The target was a single-stranded DNA-binding protein from Actinomycetes, possibly one domain of the full protein. Proteins of this family coat exposed single strands during DNA replication and repair.

Target sequence: MSEIVTVSGLVATTPRHLVTQDGLPITSFRMAASHRRFDRTANKWVDGETNWFTVTAFRQLAINSAGSISKGERVLVTGKLRVRDWDNGERAGTSVEVEAEALGHDLTWGTAIFTRTVLVREPDPADDSESEDESEEELVAAK

The site lay mostly on β-strands and the loops between them. It included a stretch from R16 to R30, a neighboring strand bearing T54, T56 and F58, and a hairpin running from R84 to E97. The binder was a nanobody, numbered sequentially along the chain rather than by an antibody scheme.

Starting nanobody: EVQLVESGGGLVQAGGSLRLSCVASGIPLFLYWAAWYRQPPGNERDWVATIVLRYSAYADSVKGRFTVSRDNAKNTLYLQMNSLEPEDTATYYCWDDLDEIWGQGTLVTVSS

Predicted structure:
């Protein structure tokens, strides 16, 4: 059973994208979830601890993420959590990873323009579904 | 502090093989996006191979000849280079996505 978590934070590294030899798209980046807390002694908000996540996306989400997410942006990620302890003999630590099932901009911090992904239908003679041409796409200005 | 140290370079004749190593401290390479790059003399750095989780990808010029791998117990990234050609002559660097840092490089020279 995999734990599903939702986390938000800052994209702290440039998202990297590759396609494996078997054709699997992968996108990965580090995310910093910084927390502010109220310091009652100083009667003001101060920075708290930062939690680091390695976010990895696969398949179409990887492709869409690589085209949509940049270092410095704020995102929300929902996916499978993996926590791994490591010990290389000199140091020990904990790696916190999220295999993303969904990923998007955190609109608390800004706005976003959504463009629907248009997939080319692959031939499948056993497919019973009927295709209907509904493409009315508006071009989104590139920044 | 994260440090990357490459080793295993040297002089080899065309058709030969070498195995490069990159030892990382401070992070577990086996969990992150790690890569090999090379810089031929007088040229810019070129991507060679990447490993992320259990997946790998290669530049077209090295496919079938080079294999990237890692040993989690030793926190070491490897590049097995077979069927070496003179154009593979370069300083080879490992790179880690976590801190976007480079190692010092290890020189590979392939003679005719």

Every structure and outcome here was predicted, and no binding was measured. All mutations were in the nanobody, and each mutant was compared with its parent, the best design up to that point.

W33→Q + T50→K + Y55→S scored below the parent. In the starting design, W33 of CDR1 lay across target R16, H17, L18, T27 and S28. In CDR2, T50 touched target L18, and Y55 covered target T20, L24, I26 and F58. The mutant could not be placed reliably on the target. Trading both aromatic rings for smaller polar groups probably removed too much of the contact surface.

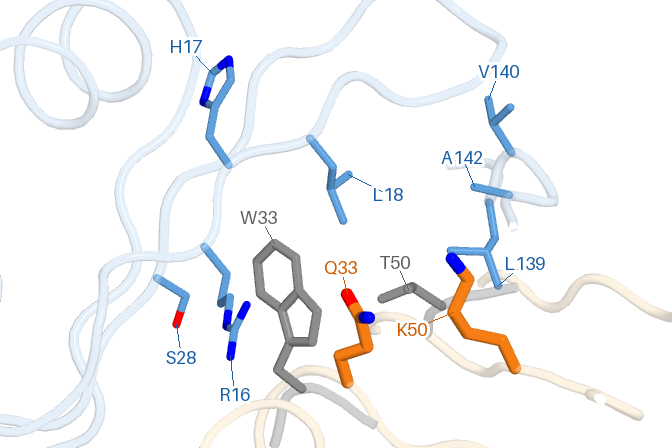
W33→Q and T50→K near target R16, H17, L18 and S28, with old side chains in gray, new ones in orange and target residues in blue. The close-ups each come from a single predicted structure, whose polar contacts are dashed; a bond that most other predictions lack is treated as absent in the text.

G26→P, in CDR1, scored level with the parent. The glycine had only grazed target R91, whereas the proline's backbone hydrogen-bonded to target N88. Nanobody L53 also reached target T56, but F30 left target W86 and Y55 left target T20, so gains and losses may have canceled.

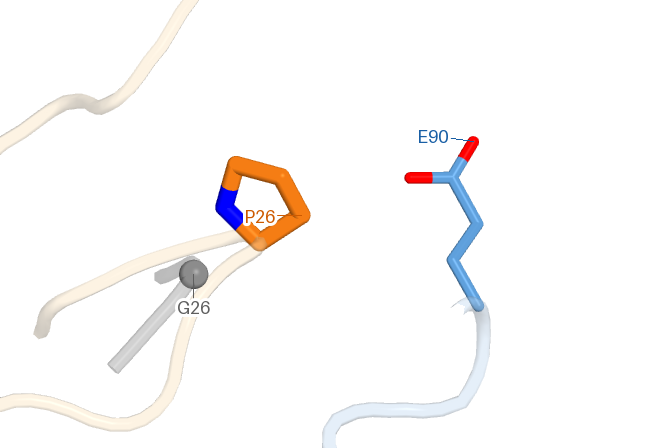
G26→P near target E90, with the old nanobody laid onto the new pose.

Y32→R was computed to be neutral. This CDR1 tyrosine had rested against target T54, and the arginine instead put a positive charge near target R30. Since neither the lost contact nor the possible repulsion made a clear difference, the position seemed tolerant.

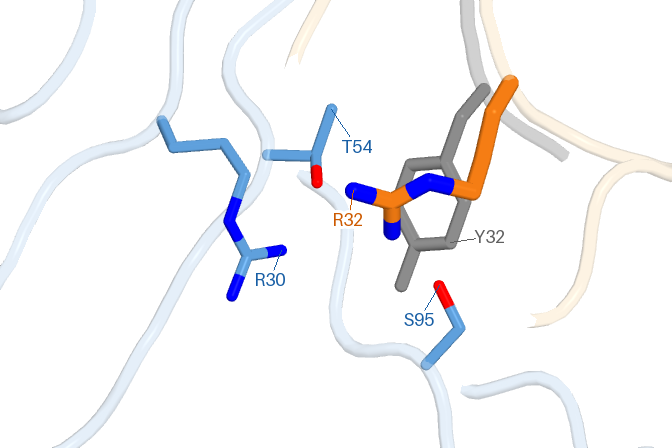
Y32→R beside target R30, T54 and S95.

Y32→L + L53→R + S56→T also scored about the same as the parent. L32 had no stable partner. In CDR2, R53 kept the leucine's contact with target F58 and formed a salt bridge with target E99, but came close to the like-charged target R82. The new threonine made a backbone hydrogen bond with target Q21, which the serine had only brushed. Nanobody L31 gained contact with target W86 and S95, while W95 lost target R16.

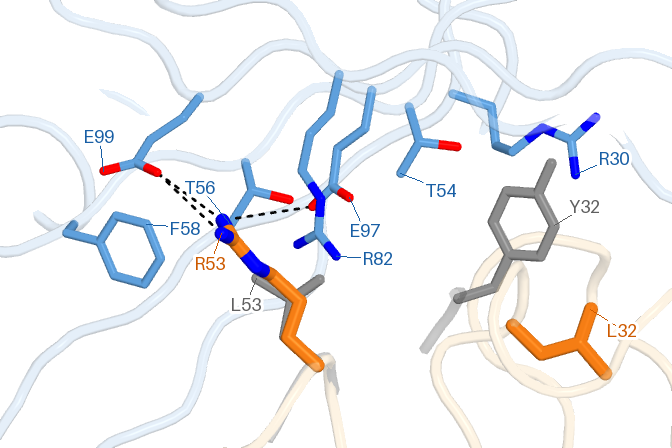
L53→R and Y32→L near target R30, T54, F58, R82 and E99.

L31→W + W33→T + E100→W was computed to be unfavorable, and its binding mode was uncertain. L31 in CDR1 and E100 in CDR3 had made little contact, so the obvious loss was the broad ring of W33 over the target's R16–L18 strand. Tryptophans added elsewhere did not compensate and may have caused problems of their own.

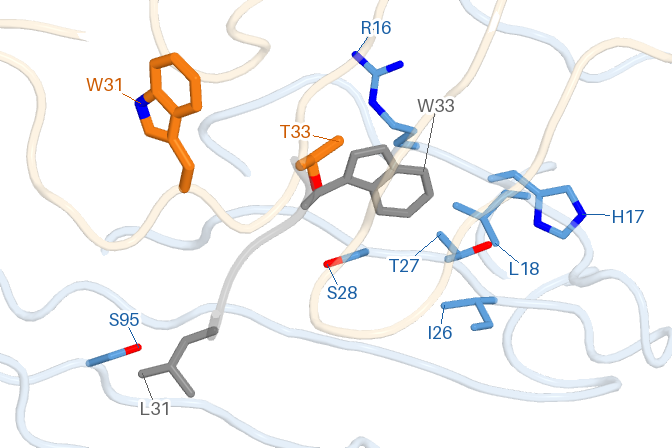
W33→T and L31→W with target R16, H17, L18, S28 and S95.

E100→D made no appreciable difference to the score. The glutamate had skimmed target T13, T14 and R16, and the shorter aspartate skimmed only R16, as might be expected of a conservative change at the rim. Nanobody F30 lost its contact with target W86 without evident cost.

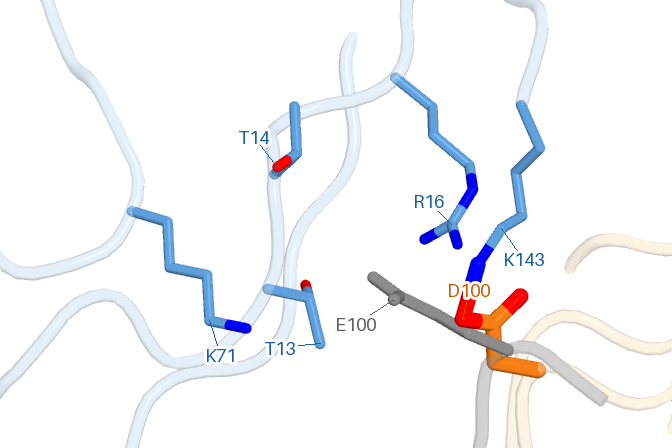
E100→D near target T13, T14 and R16.

Y32→R + W33→E + D97→Y scored below the parent and yielded no dependable model of the complex. Y32→R had been neutral alone, which pointed to the other mutations. These removed both the tryptophan lying against target R16 and the salt bridge from CDR3 D97 to that same arginine.

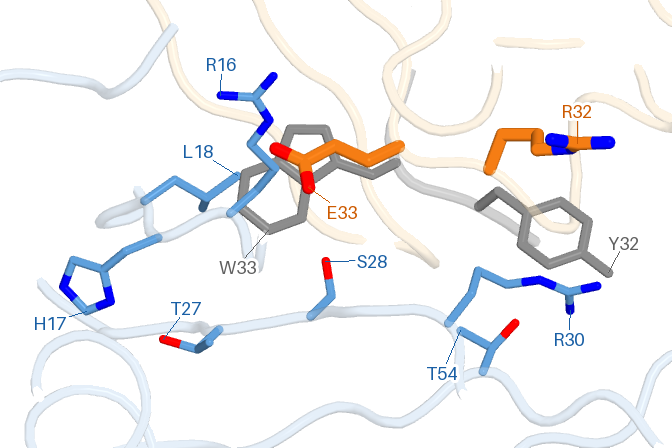
W33→E and Y32→R around target R16, L18, R30 and T54.

Y32→N + V52→F + D97→L came out even with the parent. N32 kept only a faint contact with target T54, and CDR2 position 52 moved from target I26 to target T56. L97 leaned on target R16 in place of the salt bridge, and nanobody E100 paired with target K71. The negative charge at position 97 therefore looked dispensable, although the other changes could have masked a cost.

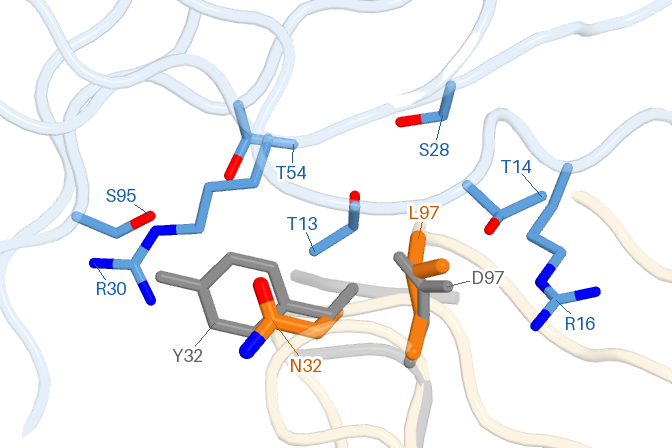
Y32→N and D97→L near target R16, R30 and T54.

D97→P was computed to be strongly favorable and became the new parent. The salt bridge to target R16 gave way to a backbone hydrogen bond and contact between the proline ring and the arginine. Nanobody L98 and Y58 gained backbone hydrogen bonds with target T13 and Q21, respectively, and Y32 reached target T56, while L53 and W95 lost contacts. Leucine had also leaned on R16 without a net gain, so proline's advantage may have come from holding CDR3 in a shape that fitted the site.

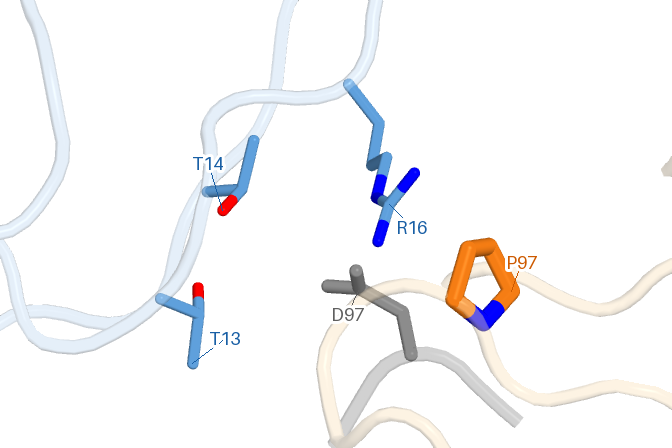
D97→P beside target T13, T14 and R16.

A34→I + S56→T + P97→D scored far below this parent. Position 34, in CDR1, made no lasting target contact with either side chain. The threonine lost the backbone hydrogen bond that S56 now made with target Q21, and nanobody Y58 lost its bond to Q21 too. D97 restored the salt bridge to target R16, but undoing the proline was still the likeliest cause of the drop.

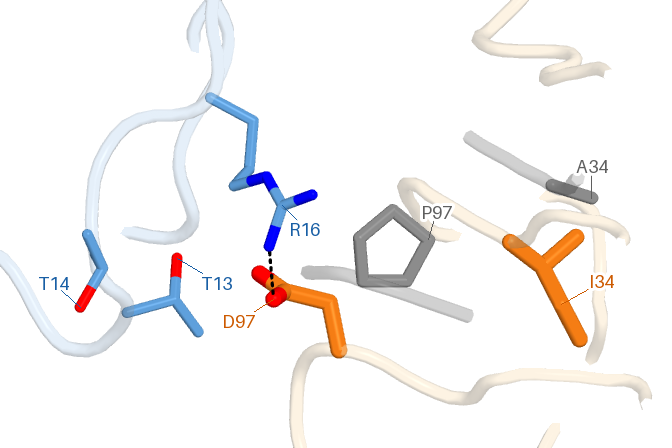
P97→D and A34→I, with target T13, T14 and R16.

F30→G + S56→T + A57→I scored above the parent, and all three mutations were carried forward. G30 gave up the phenylalanine's contacts with target R84, W86 and S95 but kept its backbone hydrogen bond to target R30. Nanobody T56 again lost the bond to target Q21. In CDR2, I57 extended the alanine's contact with target L18 to target T20, a plausible fit for a branched hydrophobic side chain. Framework S25 now hydrogen-bonded to target N88 and touched R91, and the backbone of nanobody P28 bonded to target W86. Removing the ring may have let CDR1 settle against the hairpin, but no mutation was tested alone.

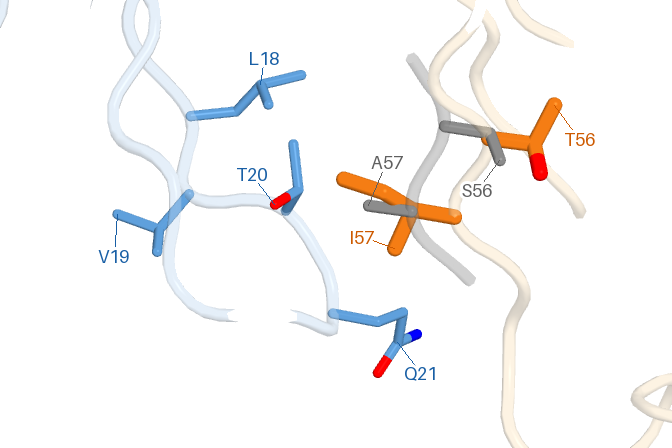
A57→I and S56→T along target L18, V19, T20 and Q21.

I27→P + D96→E + P97→K was computed to be strongly unfavorable. Position 27 in CDR1 and position 96 in CDR3 made marginal contacts at most, before and after. K97 still lay against target R16 and reached A142 and K143 at the target's C-terminus, but it replaced the proline with a flexible, positive side chain in basic surroundings. The hairpin contacts of nanobody S25 and P28 also disappeared, possibly because P27 reshaped CDR1.

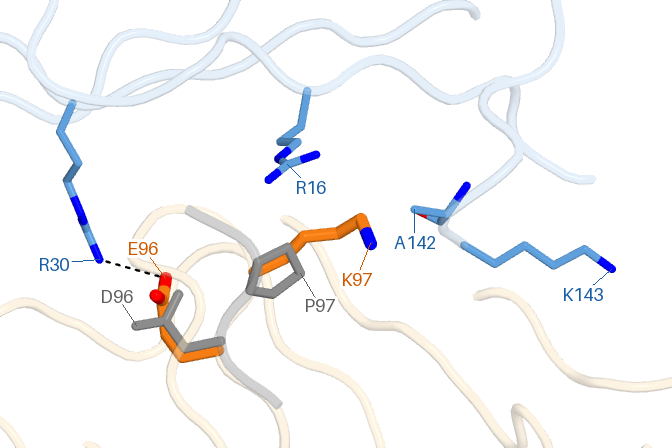
P97→K and D96→E with target R16, R30, A142 and K143.

G30→T + Y32→E + L98→R fell far below the parent. T30 kept the backbone bond to target R30, and E32 formed a salt bridge with that arginine while losing the tyrosine's hydrogen bond to target T56. In CDR3, L98 had nestled among target R16, S28 and R30, whereas R98 brought a like charge up to R30. That repulsion could have contributed, as could the loss of hydrogen bonds from nanobody S25, P28 and L29 to the hairpin.

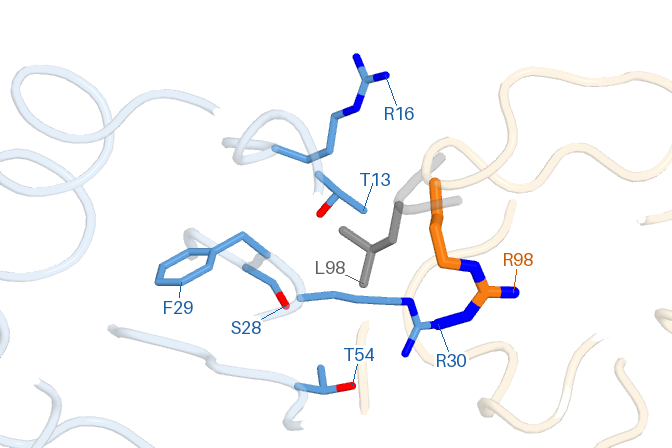
L98→R among target R16, S28, F29 and R30.

L31→I + Y32→S + A34→M was computed to be favorable and replaced the parent. Positions 31 and 34 had no consistent target contact before or after. The tyrosine had touched target S28, T54, T56 and E97, while the serine only grazed T54 and E97. Nanobody D96 gained a salt bridge with target R30, perhaps helped by the room left at position 32, but the contacts did not fully explain the improvement.

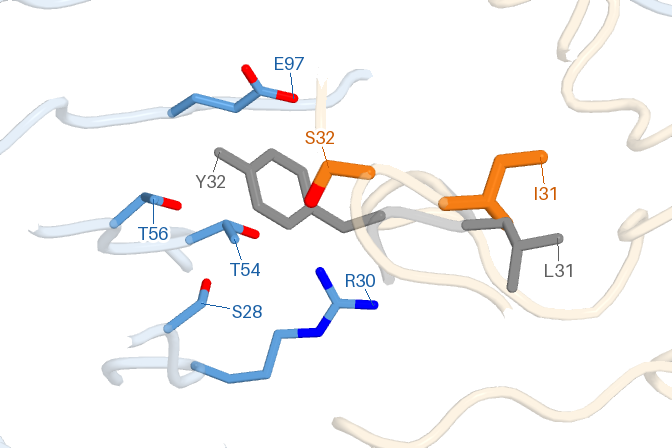
Y32→S and L31→I near target S28, R30, T54, T56 and E97.

W33→E + L98→Q + D99→S scored well below the new parent. E33 formed a salt bridge with target R16 and still touched L18, but covered much less than the tryptophan. Q98 traded the leucine's packing for hydrogen bonds to target S28, and S99 lost the CDR3 aspartate's salt bridge to target R30. The new polar interactions apparently could not replace what had been removed.

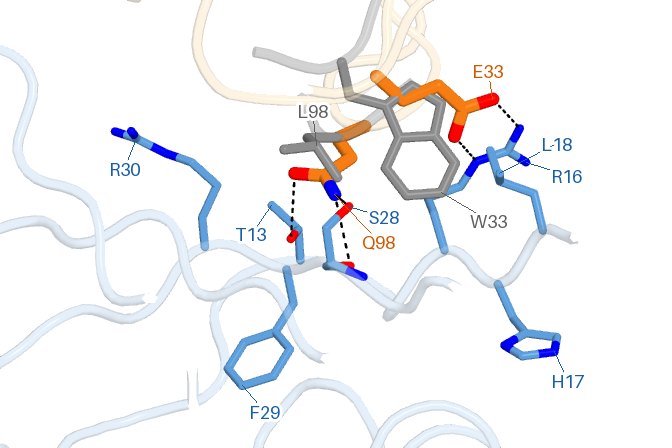
L98→Q and W33→E with target R16, L18, S28 and R30.

For P28→M + S32→Y + I57→W, the computed effect was strongly unfavorable. M28 lost the proline's backbone bond to target W86, and nanobody S25 came away from target N88 and R91. The restored Y32 lay against target R84 and E97, while W57 kept target L18 and T20 and exchanged Q21 for I26. The larger side chains found partners, but possibly at the expense of the fit against the hairpin.

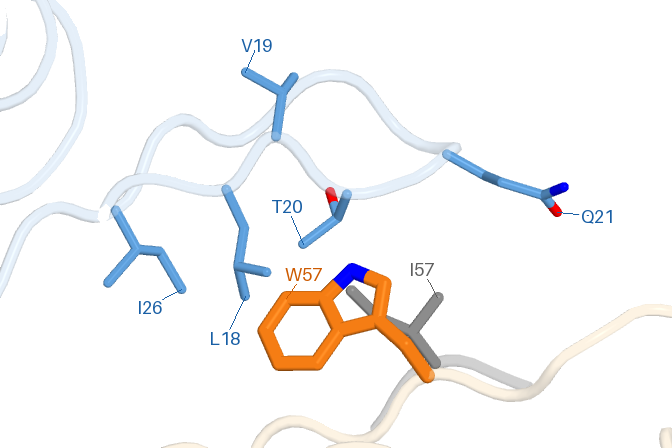
I57→W beside target L18, T20, Q21 and I26.

I27→S + P28→G + Y55→S likewise scored far below the parent. S27 lost the isoleucine's slight contacts, G28 no longer bonded to target W86, and the hydrogen bonds from nanobody S25 and L29 to the hairpin vanished. S55 touched only target T20, leaving L24, I26 and F58 without the tyrosine ring. A looser CDR1 and an uncovered hydrophobic patch were both plausible causes.

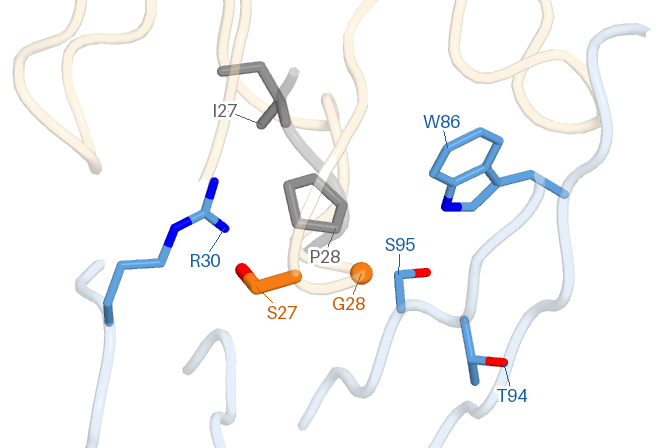
P28→G and I27→S near target R30, W86, T94 and S95.

I27→L + W33→V + P97→Q was computed to be highly unfavorable. L27 brushed target R30 and W86 much as the isoleucine had. V33 was hydrophobic but scarcely reached target L18 and S28, suggesting that the tryptophan's breadth mattered. Q97 still touched target R16 but lacked proline's backbone constraint, and nanobody S25 and P28 again lost their hydrogen bonds to the hairpin.

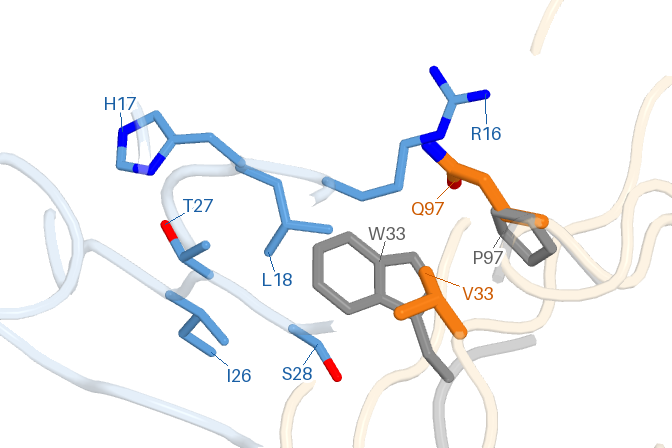
W33→V and P97→Q with target R16, H17, L18, T27 and S28.

The best design overall carried F30→G + L31→I + Y32→S + A34→M + S56→T + A57→I + D97→P. It scored far above the starting nanobody, and its interface was predicted with confidence.

Final nanobody: EVQLVESGGGLVQAGGSLRLSCVASGIPLGISWMAWYRQPPGNERDWVATIVLRYTIYADSVKGRFTVSRDNAKNTLYLQMNSLEPEDTATYYCWDPLDEIWGQGTLVTVSS

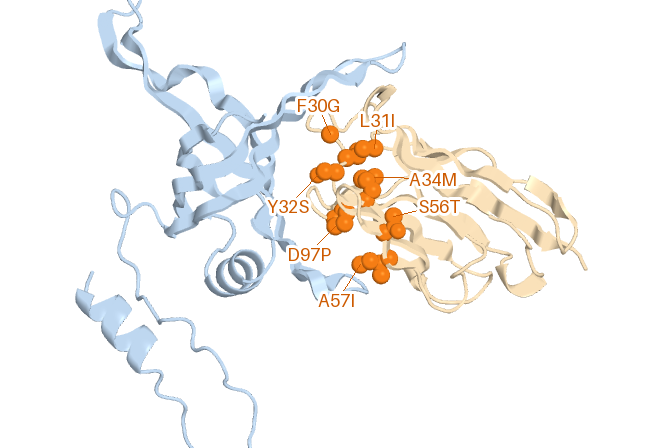
The whole final complex, with the target in pale blue, the nanobody in pale orange and side chains that differ from the start as orange spheres.

The predictions favored a broad aromatic at nanobody position 33, over target R16–L18, T27 and S28, and another at 55, over target L24, I26 and F58, with isoleucine at 57 against target L18 and T20. In CDR3 they favored proline at 97 beside target R16, leucine at 98 between target R16 and R30, and aspartates at 96 and 99 pairing with R30. The hairpin was held largely by hydrogen bonds from nanobody S25 and the backbone of P28, L29 and G30, the last reaching the adjacent target R30, while small residues sufficed at 30 and 32. Only the proline's benefit was isolated, and the other preferences were inferred from combined mutations. On that evidence, the changes to avoid were shrinking W33 or Y55, replacing P28 or P97, making position 98 polar or positive, and giving up close packing for a salt bridge.